# A nanobody against a Lotus japonicus SKP1 component protein

## The starting interface

The target is an SKP1 component POZ domain-containing protein from Lotus japonicus, possibly a single domain of it.

Target sequence: MASPSLSKEMKAVEIFIDDDDKAFIIPLPEVSSQDLVKIIEYCKQRRTAANAKDFDAEFAKALNNKELLSLIAAANYLNMADLLDLLSQCIVDRV

Starting nanobody (VHH, 118 residues): QVQLVESGGGLVRPGGSLRLSCAASGSDEDFFLMGWYRQAPGKQRELVARIVFENFIRYADSVKGRFTISRDNAKNAVYLQMNSLKPEDTAVYYCNALGVTPPIAQYWGQGTQVTVSS

Co-folded model of the target and the binder:
């Protein structure tokens, strides 16, 4: 599940707390568990990275083409414009 | 055999407008990414505009606010509306696309000349 520390640009992944202090989990049928985990780890690790540009390059480099396409689709569904641009540039450069 | 064919280039005075079009032929392949690059004499090819899926658009800083990229999925086409043209926009403009079908392939058009001159 997405944490509250995720960017507000991530509009499909939010936790809602109602007046009863109950958390609501929004289902993400378009995003696999593996992609969601990678995205959450990317967001958390990027915030503490010494150089965000170097971190982005290493993150994208570690993905094969299948993983890249899957994350591009997930980033599109989650409305994560900066991540989508990063991944799109990576696949353009690689093919 | 996929071919991207650009059209709409030409000679225009500074401040004028042009609309570039690019259509794919030779295949029914879907493209998740389409865009425009340009290359001026003595310079490296540079990204001008890219559209990923329906809504994720990136522009070069030098054209932001003046150029608009759009696509027509039914025609498998991409367009570049170029307004407020400047002499520094003079270049050969290339259409670019990536297909969704593995193995992922990148396609380029032959280019169309845009000249902005008095």

Numbering is sequential along each chain and follows no antibody scheme. All structures and binding effects here are computed estimates that only experiments could confirm.

The nanobody sits on a largely helical surface. In CDR1, F32 lies against target L69 and I72, and L33 against V92. In CDR2, V52, F53 and F56 cover a patch that includes target I72, N76 and L84, while R50 hydrogen-bonds to Q89 and R58 forms a salt bridge with D85. In CDR3, L98 and I104 meet target I91 and its neighbours, and Q106 hydrogen-bonds to the backbone of V92 and V95.

All mutations are in the nanobody. Each design is made from, and compared with, the working design: the best so far, initially the starting sequence.

## The hydrophobic surface around I72 and V92

The first design combines L to V at position 33, F to H at 53 and R to F at 58. Predicted binding is greatly reduced, and the complex has no reliable model. A shorter side chain at target V92, a more polar ring at I72 and removal of the D85 salt bridge could each contribute.

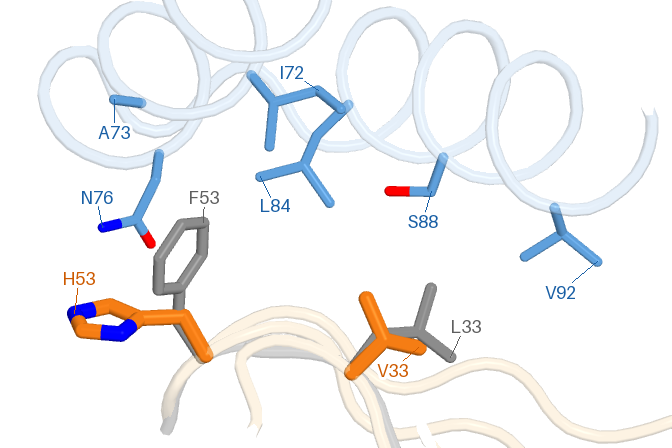
F to H at 53 and L to V at 33, laid onto the earlier design's pose, with old side chains gray, new ones orange and target residues, including I72, N76 and V92, blue. The close-ups each come from a single predicted structure, whose polar contacts are dashed; some don't hold up in repeat predictions, and the text doesn't count them.

Changing F to Y at position 32, F to T at 53 and L to M at 98 is predicted to be severely damaging. No dependable placement emerges. All three original residues make hydrophobic contacts, and the small, polar threonine may cover target I72 poorly, but its effect is not isolated.

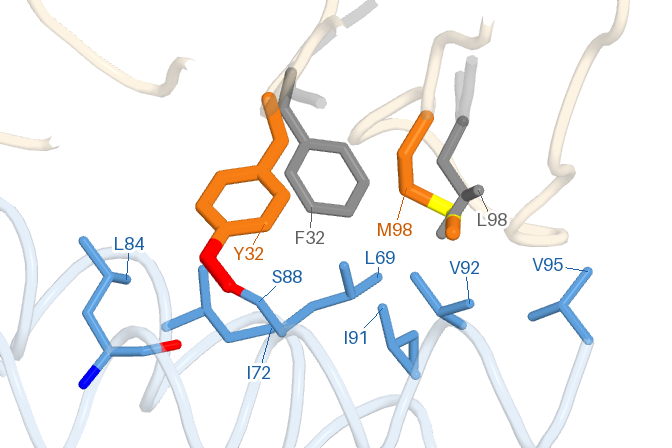
F to Y at 32 and L to M at 98, with target L69, I72, I91 and V92.

With F to W at position 53 and L to F at 98, predicted binding is weaker. W53 keeps target N76 but leaves I72, A73 and L84. F98 meets the same residues as leucine, yet nanobody L33 and Q106 lose their contacts with V92, suggesting that the larger rings shift the fit.

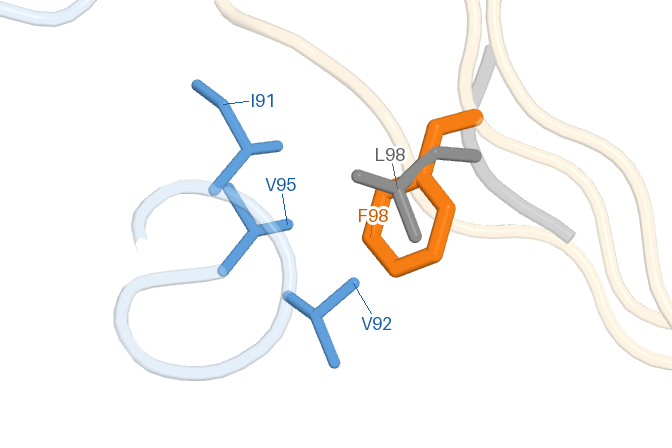
L to F at 98, with target I91, V92 and V95.

F to V at position 32 together with P to E at 102 is expected to enhance affinity. V32 keeps target L69 and gives up I72. Where proline made no steady contact, E102 grazes target K66, so charge attraction may help. Several other packing contacts disappear, leaving the gain poorly explained. Both mutations enter the working design.

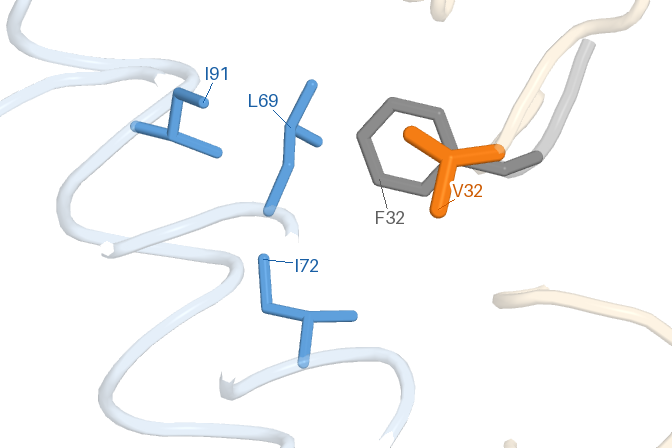
F to V at 32, with target L69, I72 and I91.

## CDR2 and the surface around L84

The next design has R to H at position 50, V to I at 52 and R to Q at 58. The modelled interface deteriorates sharply, and the nanobody cannot be placed with confidence. Both arginines hydrogen-bond to target Q89 in the working design, and R58 pairs with D85. Shorter replacements may not reach, while isoleucine adds bulk against L84.

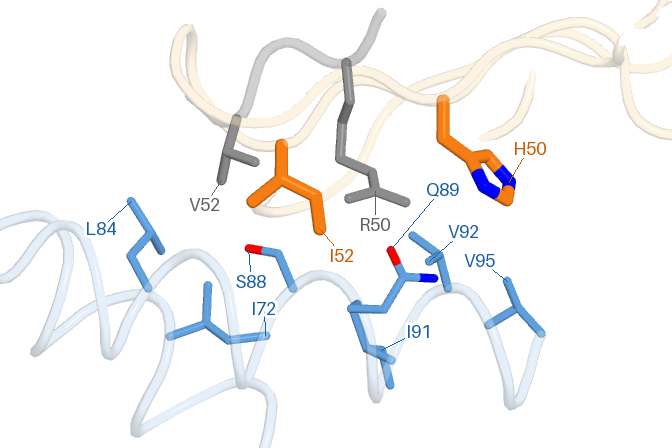
V to I at 52 and R to H at 50, with target L84, S88 and Q89.

For R to T at position 50 with V to Y at 52, predicted binding is much weaker, again without a trustworthy structure. Threonine is probably too short for target Q89, and tyrosine may crowd L84. This design and the previous one each change both positions, so their effects cannot be separated.

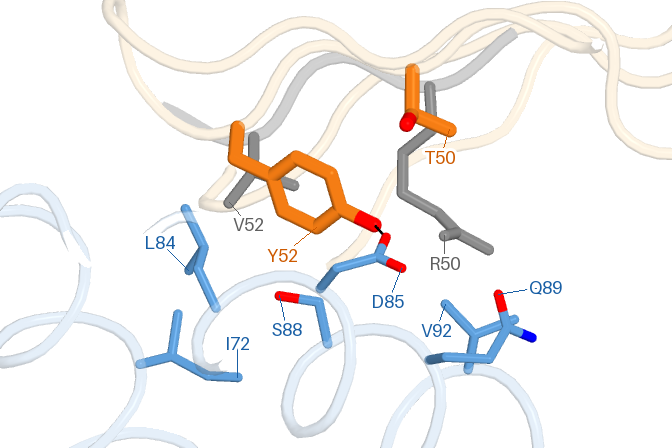
V to Y at 52 and R to T at 50, with target L84, S88 and Q89.

F to L at both positions 53 and 56 is expected to reduce affinity greatly. L53 holds only target N76, losing I72 and A73. L56 moves off N76, N79 and A81 to lie against L84 and D85. Nanobody L33 and L98 also lose packing, so removing both rings seems to unsettle more than CDR2.

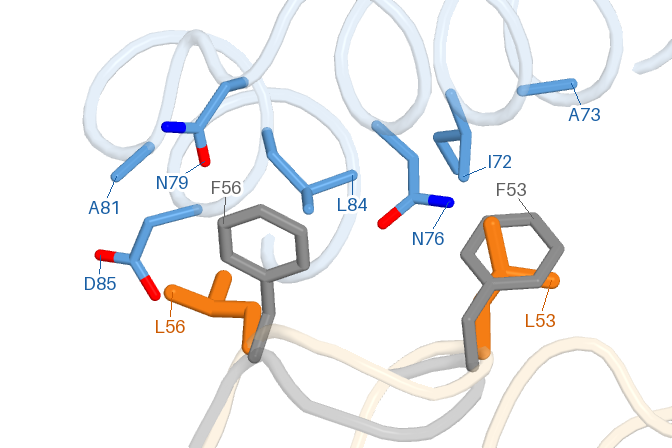
F to L at 56 and 53, with target I72, N76, A81, L84 and D85.

When F to L at position 53 is paired with R to S at 58, predicted binding is reduced. L53 keeps target I72 and N76 but loses A73. S58 hydrogen-bonds to D85, giving up the salt bridge and the bond to Q89, which may account for some of the cost.

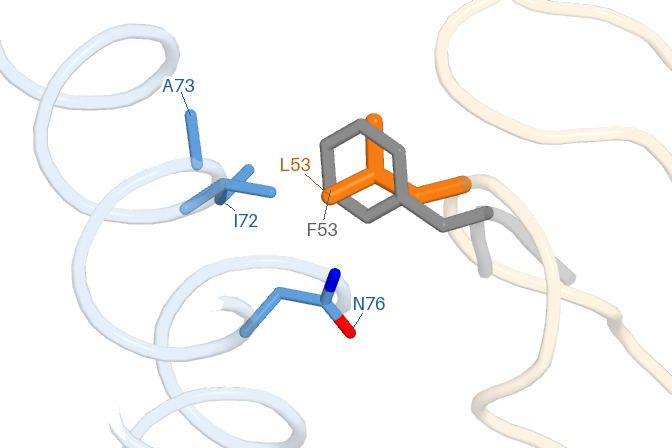
F to L at 53, with target I72, A73 and N76.

## Around D85, S88 and Q89

L to I at position 33 with F to L at 53 is predicted to be advantageous. The branched I33 rests on target S88 instead of V92, while in CDR3 L98 regains V92 and I104 reaches V95. L53 makes the same contacts as in the previous design, which suggests that the accompanying mutation decides the difference. The working design takes both changes.

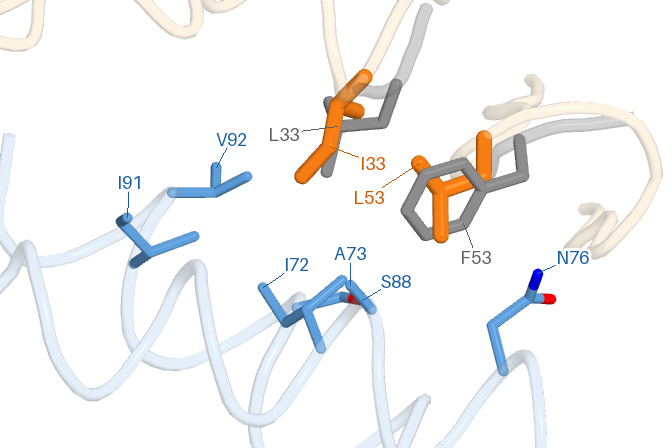
F to L at 53 and L to I at 33, with target I72, N76, S88 and V92.

With R to Y at position 50 and V to D at 100, predicted binding is essentially unchanged. Tyrosine preserves the hydrogen bond to target Q89 and adds packing on V92, but nanobody Q106 loses its backbone bonds, perhaps offsetting this. Position 100 only brushes target L69 either way. Neither mutation is kept.

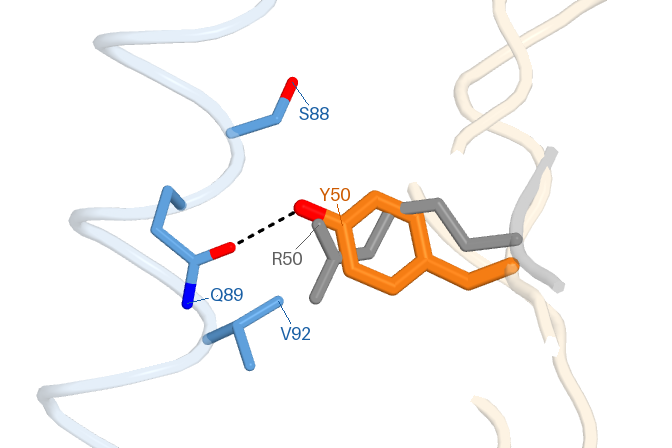
R to Y at 50, with target S88, Q89 and V92.

Another design brings F to H at position 56, R to N at 58 and V to S at 100. The modelled interface improves. H56 retains the ring's packing on target A81 and L84 and adds a hydrogen bond to D85. N58 scarcely reaches D85, so histidine may be taking over as the acid's partner. S100, like valine, only skims L69. All three mutations are carried forward.

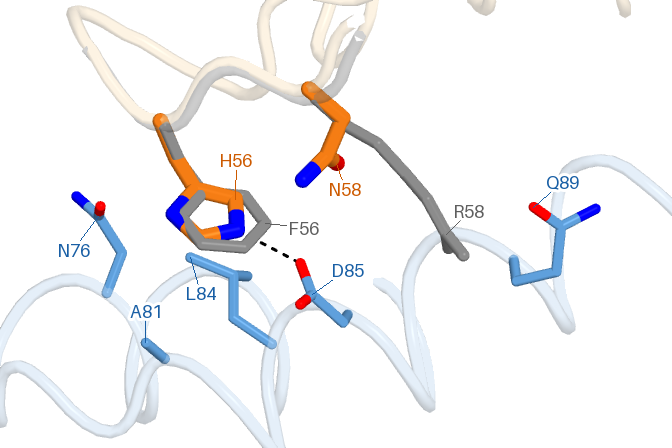
F to H at 56 and R to N at 58, with target A81, L84 and D85.

## CDR3 and the surface around I91

L to I at position 98, P to S at 103 and I to L at 104 are together predicted to be tolerated, with no clear gain. I98 keeps target I91, V92 and V95. L104 holds N65 and L69, exchanging V95 for I91 and R94. Position 103 has no steady contact before or after. The working design stays as it is.

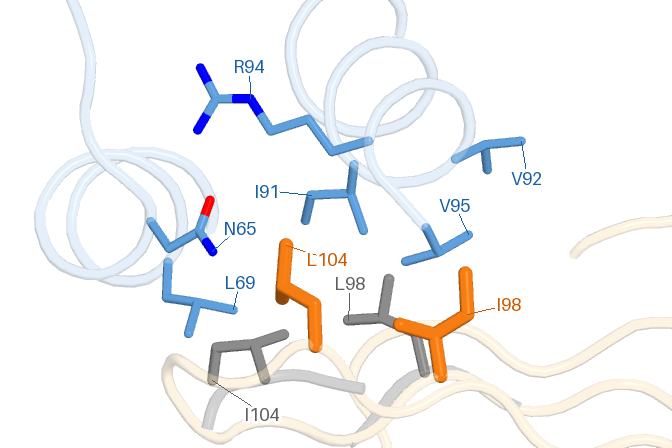
I to L at 104 and L to I at 98, with target L69, I91, R94 and V95.

L to I at position 98 and I to L at 104, without the serine, also leave predicted binding about level. Both residues keep their predecessors' partners, as might be expected of isomers. CDR1 gains packing on target I91, while nanobody L53 leaves I72 and Q106 loses its backbone bonds, an apparently even trade. The pair is not adopted.

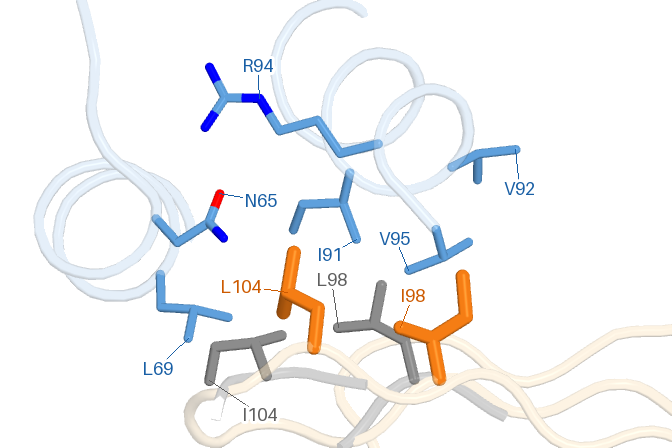
I to L at 104 and L to I at 98, with target N65, L69, V92 and V95.

Combining N to S at position 55 with L to I at 98 and I to L at 104 is expected to make little difference to affinity. Either residue at 55 makes only glancing contact with target N76, and the CDR3 pair again keeps its partners. Position 55 seems to contribute little here, and the working design stands.

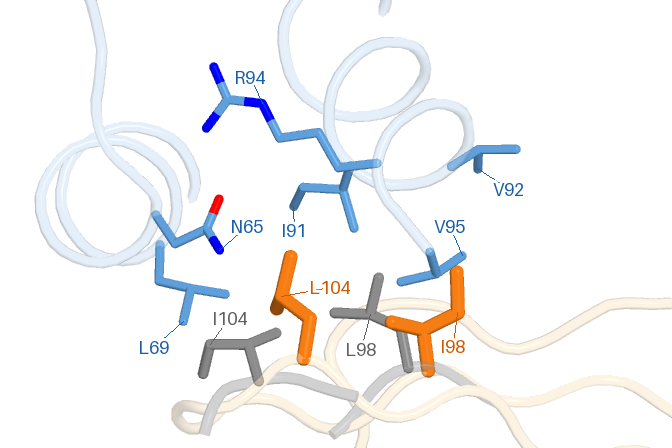
I to L at 104 and L to I at 98, with target L69, I91 and V92.

## Contacts across the three loops

V to L at position 32, H to N at 56 and L to G at 98 greatly reduce predicted binding, and the binding geometry is uncertain. Glycine removes the side chain that covers target I91, V92 and V95, and asparagine lacks the ring that lies on A81 and L84. Added bulk beside L69 could also matter.

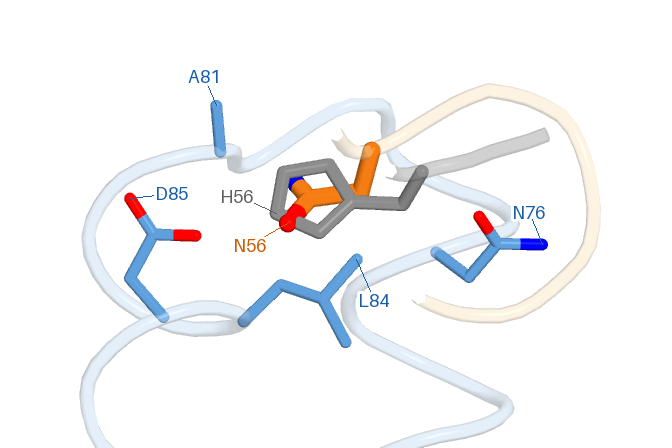
H to N at 56, with target A81, L84 and D85.

The set of I to T at position 33, S to G at 100 and I to R at 104 is predicted to be highly damaging. No reliable arrangement results. Arginine would bring a charge against hydrophobic target L69 and V95, a plausible cost, though a more polar residue at S88 or a floppier CDR3 may share the blame.

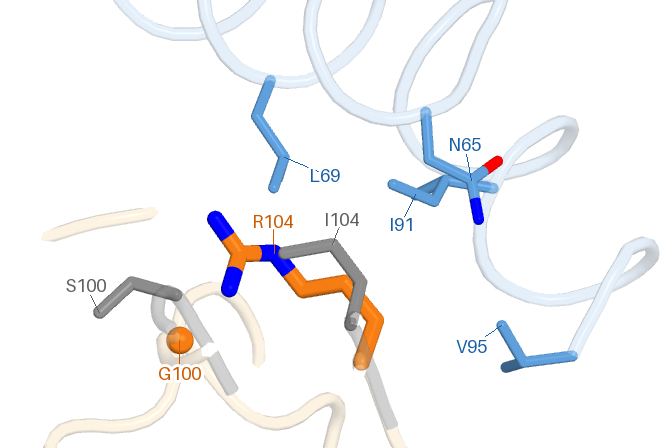
I to R at 104 and S to G at 100, with target N65, L69 and V95.

With L to S at both positions 53 and 98, plus S to R at 100, the modelled interface deteriorates severely. S53 hydrogen-bonds to target N76 but loses I72. S98 hardly reaches I91 and V92 and loses V95, while R100 remains at the fringe of L69. The new polar bond apparently cannot replace the hydrophobic cover of the leucines.

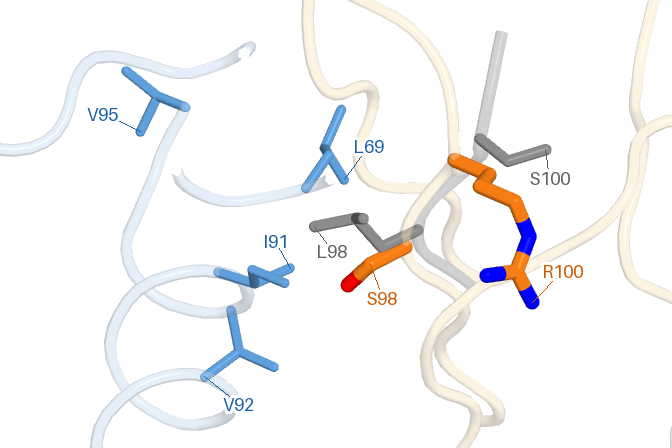
L to S at 98 and S to R at 100, with target L69, I91, V92 and V95.

After L to F at position 53 and I to V at 104, predicted binding is about the same. F53 adds target A73 to I72 and N76, and the smaller V104 still reaches N65, L69 and V95. Both sites appear to allow some range of hydrophobic size. The working design is retained.

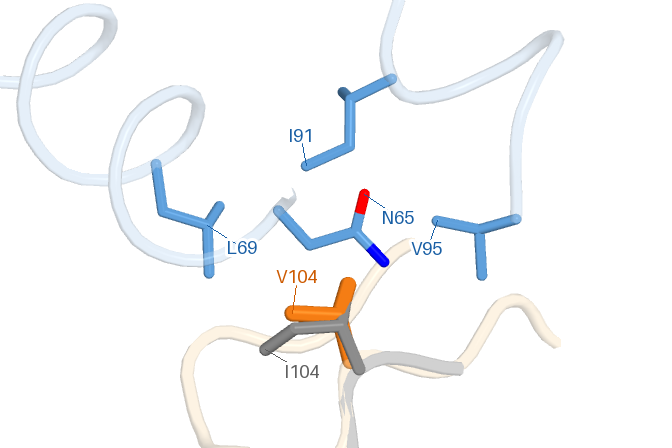
I to V at 104, with target N65, L69 and V95.

L to W at position 53 with E to W at 102 is expected to reduce affinity. W53 adds target A73, and W102 settles on N65 instead of grazing K66. Elsewhere, nanobody V32 loses L69, L98 loses I91 and I104 loses N65. The bulky rings may displace other contacts, and removing the charge near K66 may also cost something.

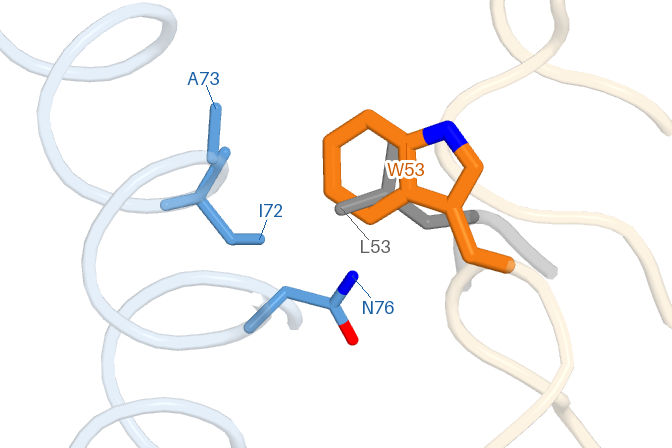
L to W at 53, with target I72, A73 and N76.

## The resulting interface

The best design overall carries V32, I33, L53, H56, N58, S100 and E102. Its predicted binding is far stronger than that of the starting nanobody, and its interface is modelled with confidence.

Final sequence: QVQLVESGGGLVRPGGSLRLSCAASGSDEDFVIMGWYRQAPGKQRELVARIVLENHINYADSVKGRFTISRDNAKNAVYLQMNSLKPEDTAVYYCNALGSTEPIAQYWGQGTQVTVSS

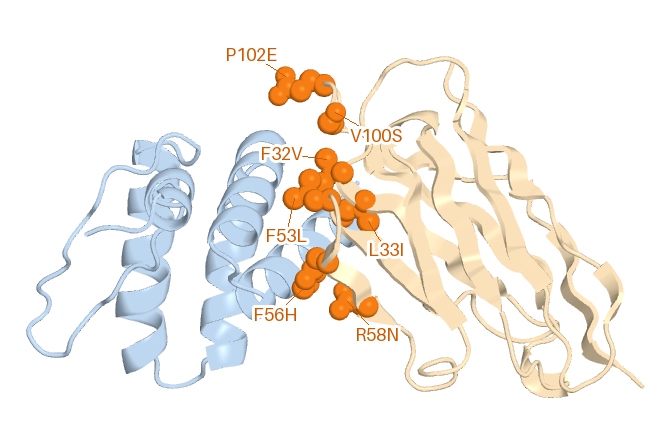
The whole final complex, with the target pale blue, the nanobody pale orange and side chains that differ from the start as orange spheres.

## What the target wants from a binder

The predictions favor moderately sized hydrophobic side chains along the helical face. On the nanobody, that means valine at 32 against target L69, isoleucine at 33 against S88, and leucine or phenylalanine at 53 against I72 and N76. CDR3 suits leucine or isoleucine at 98 over I91, V92 and V95, and isoleucine, leucine or valine at 104 beside L69. Every design that replaces valine at 52, next to L84, also changes position 50, so valine is the cautious choice.

The favored polar contacts come from histidine at 56, which packs on target A81 and L84 while bonding to D85, and from arginine or tyrosine at 50, long enough to reach Q89. With H56 present, a salt bridge from 58 appears dispensable. Q106 bonds to the target backbone, although designs without those bonds can rank similarly. Glutamate at 102 may help near K66, and positions 55, 100 and 103 look permissive.

The predictions argue against tryptophan or small polar residues at 53, glycine or serine at 98, arginine at 104, short side chains at 50 and loss of the ring at 56. Because every design changes several residues, these preferences are inferences from combinations.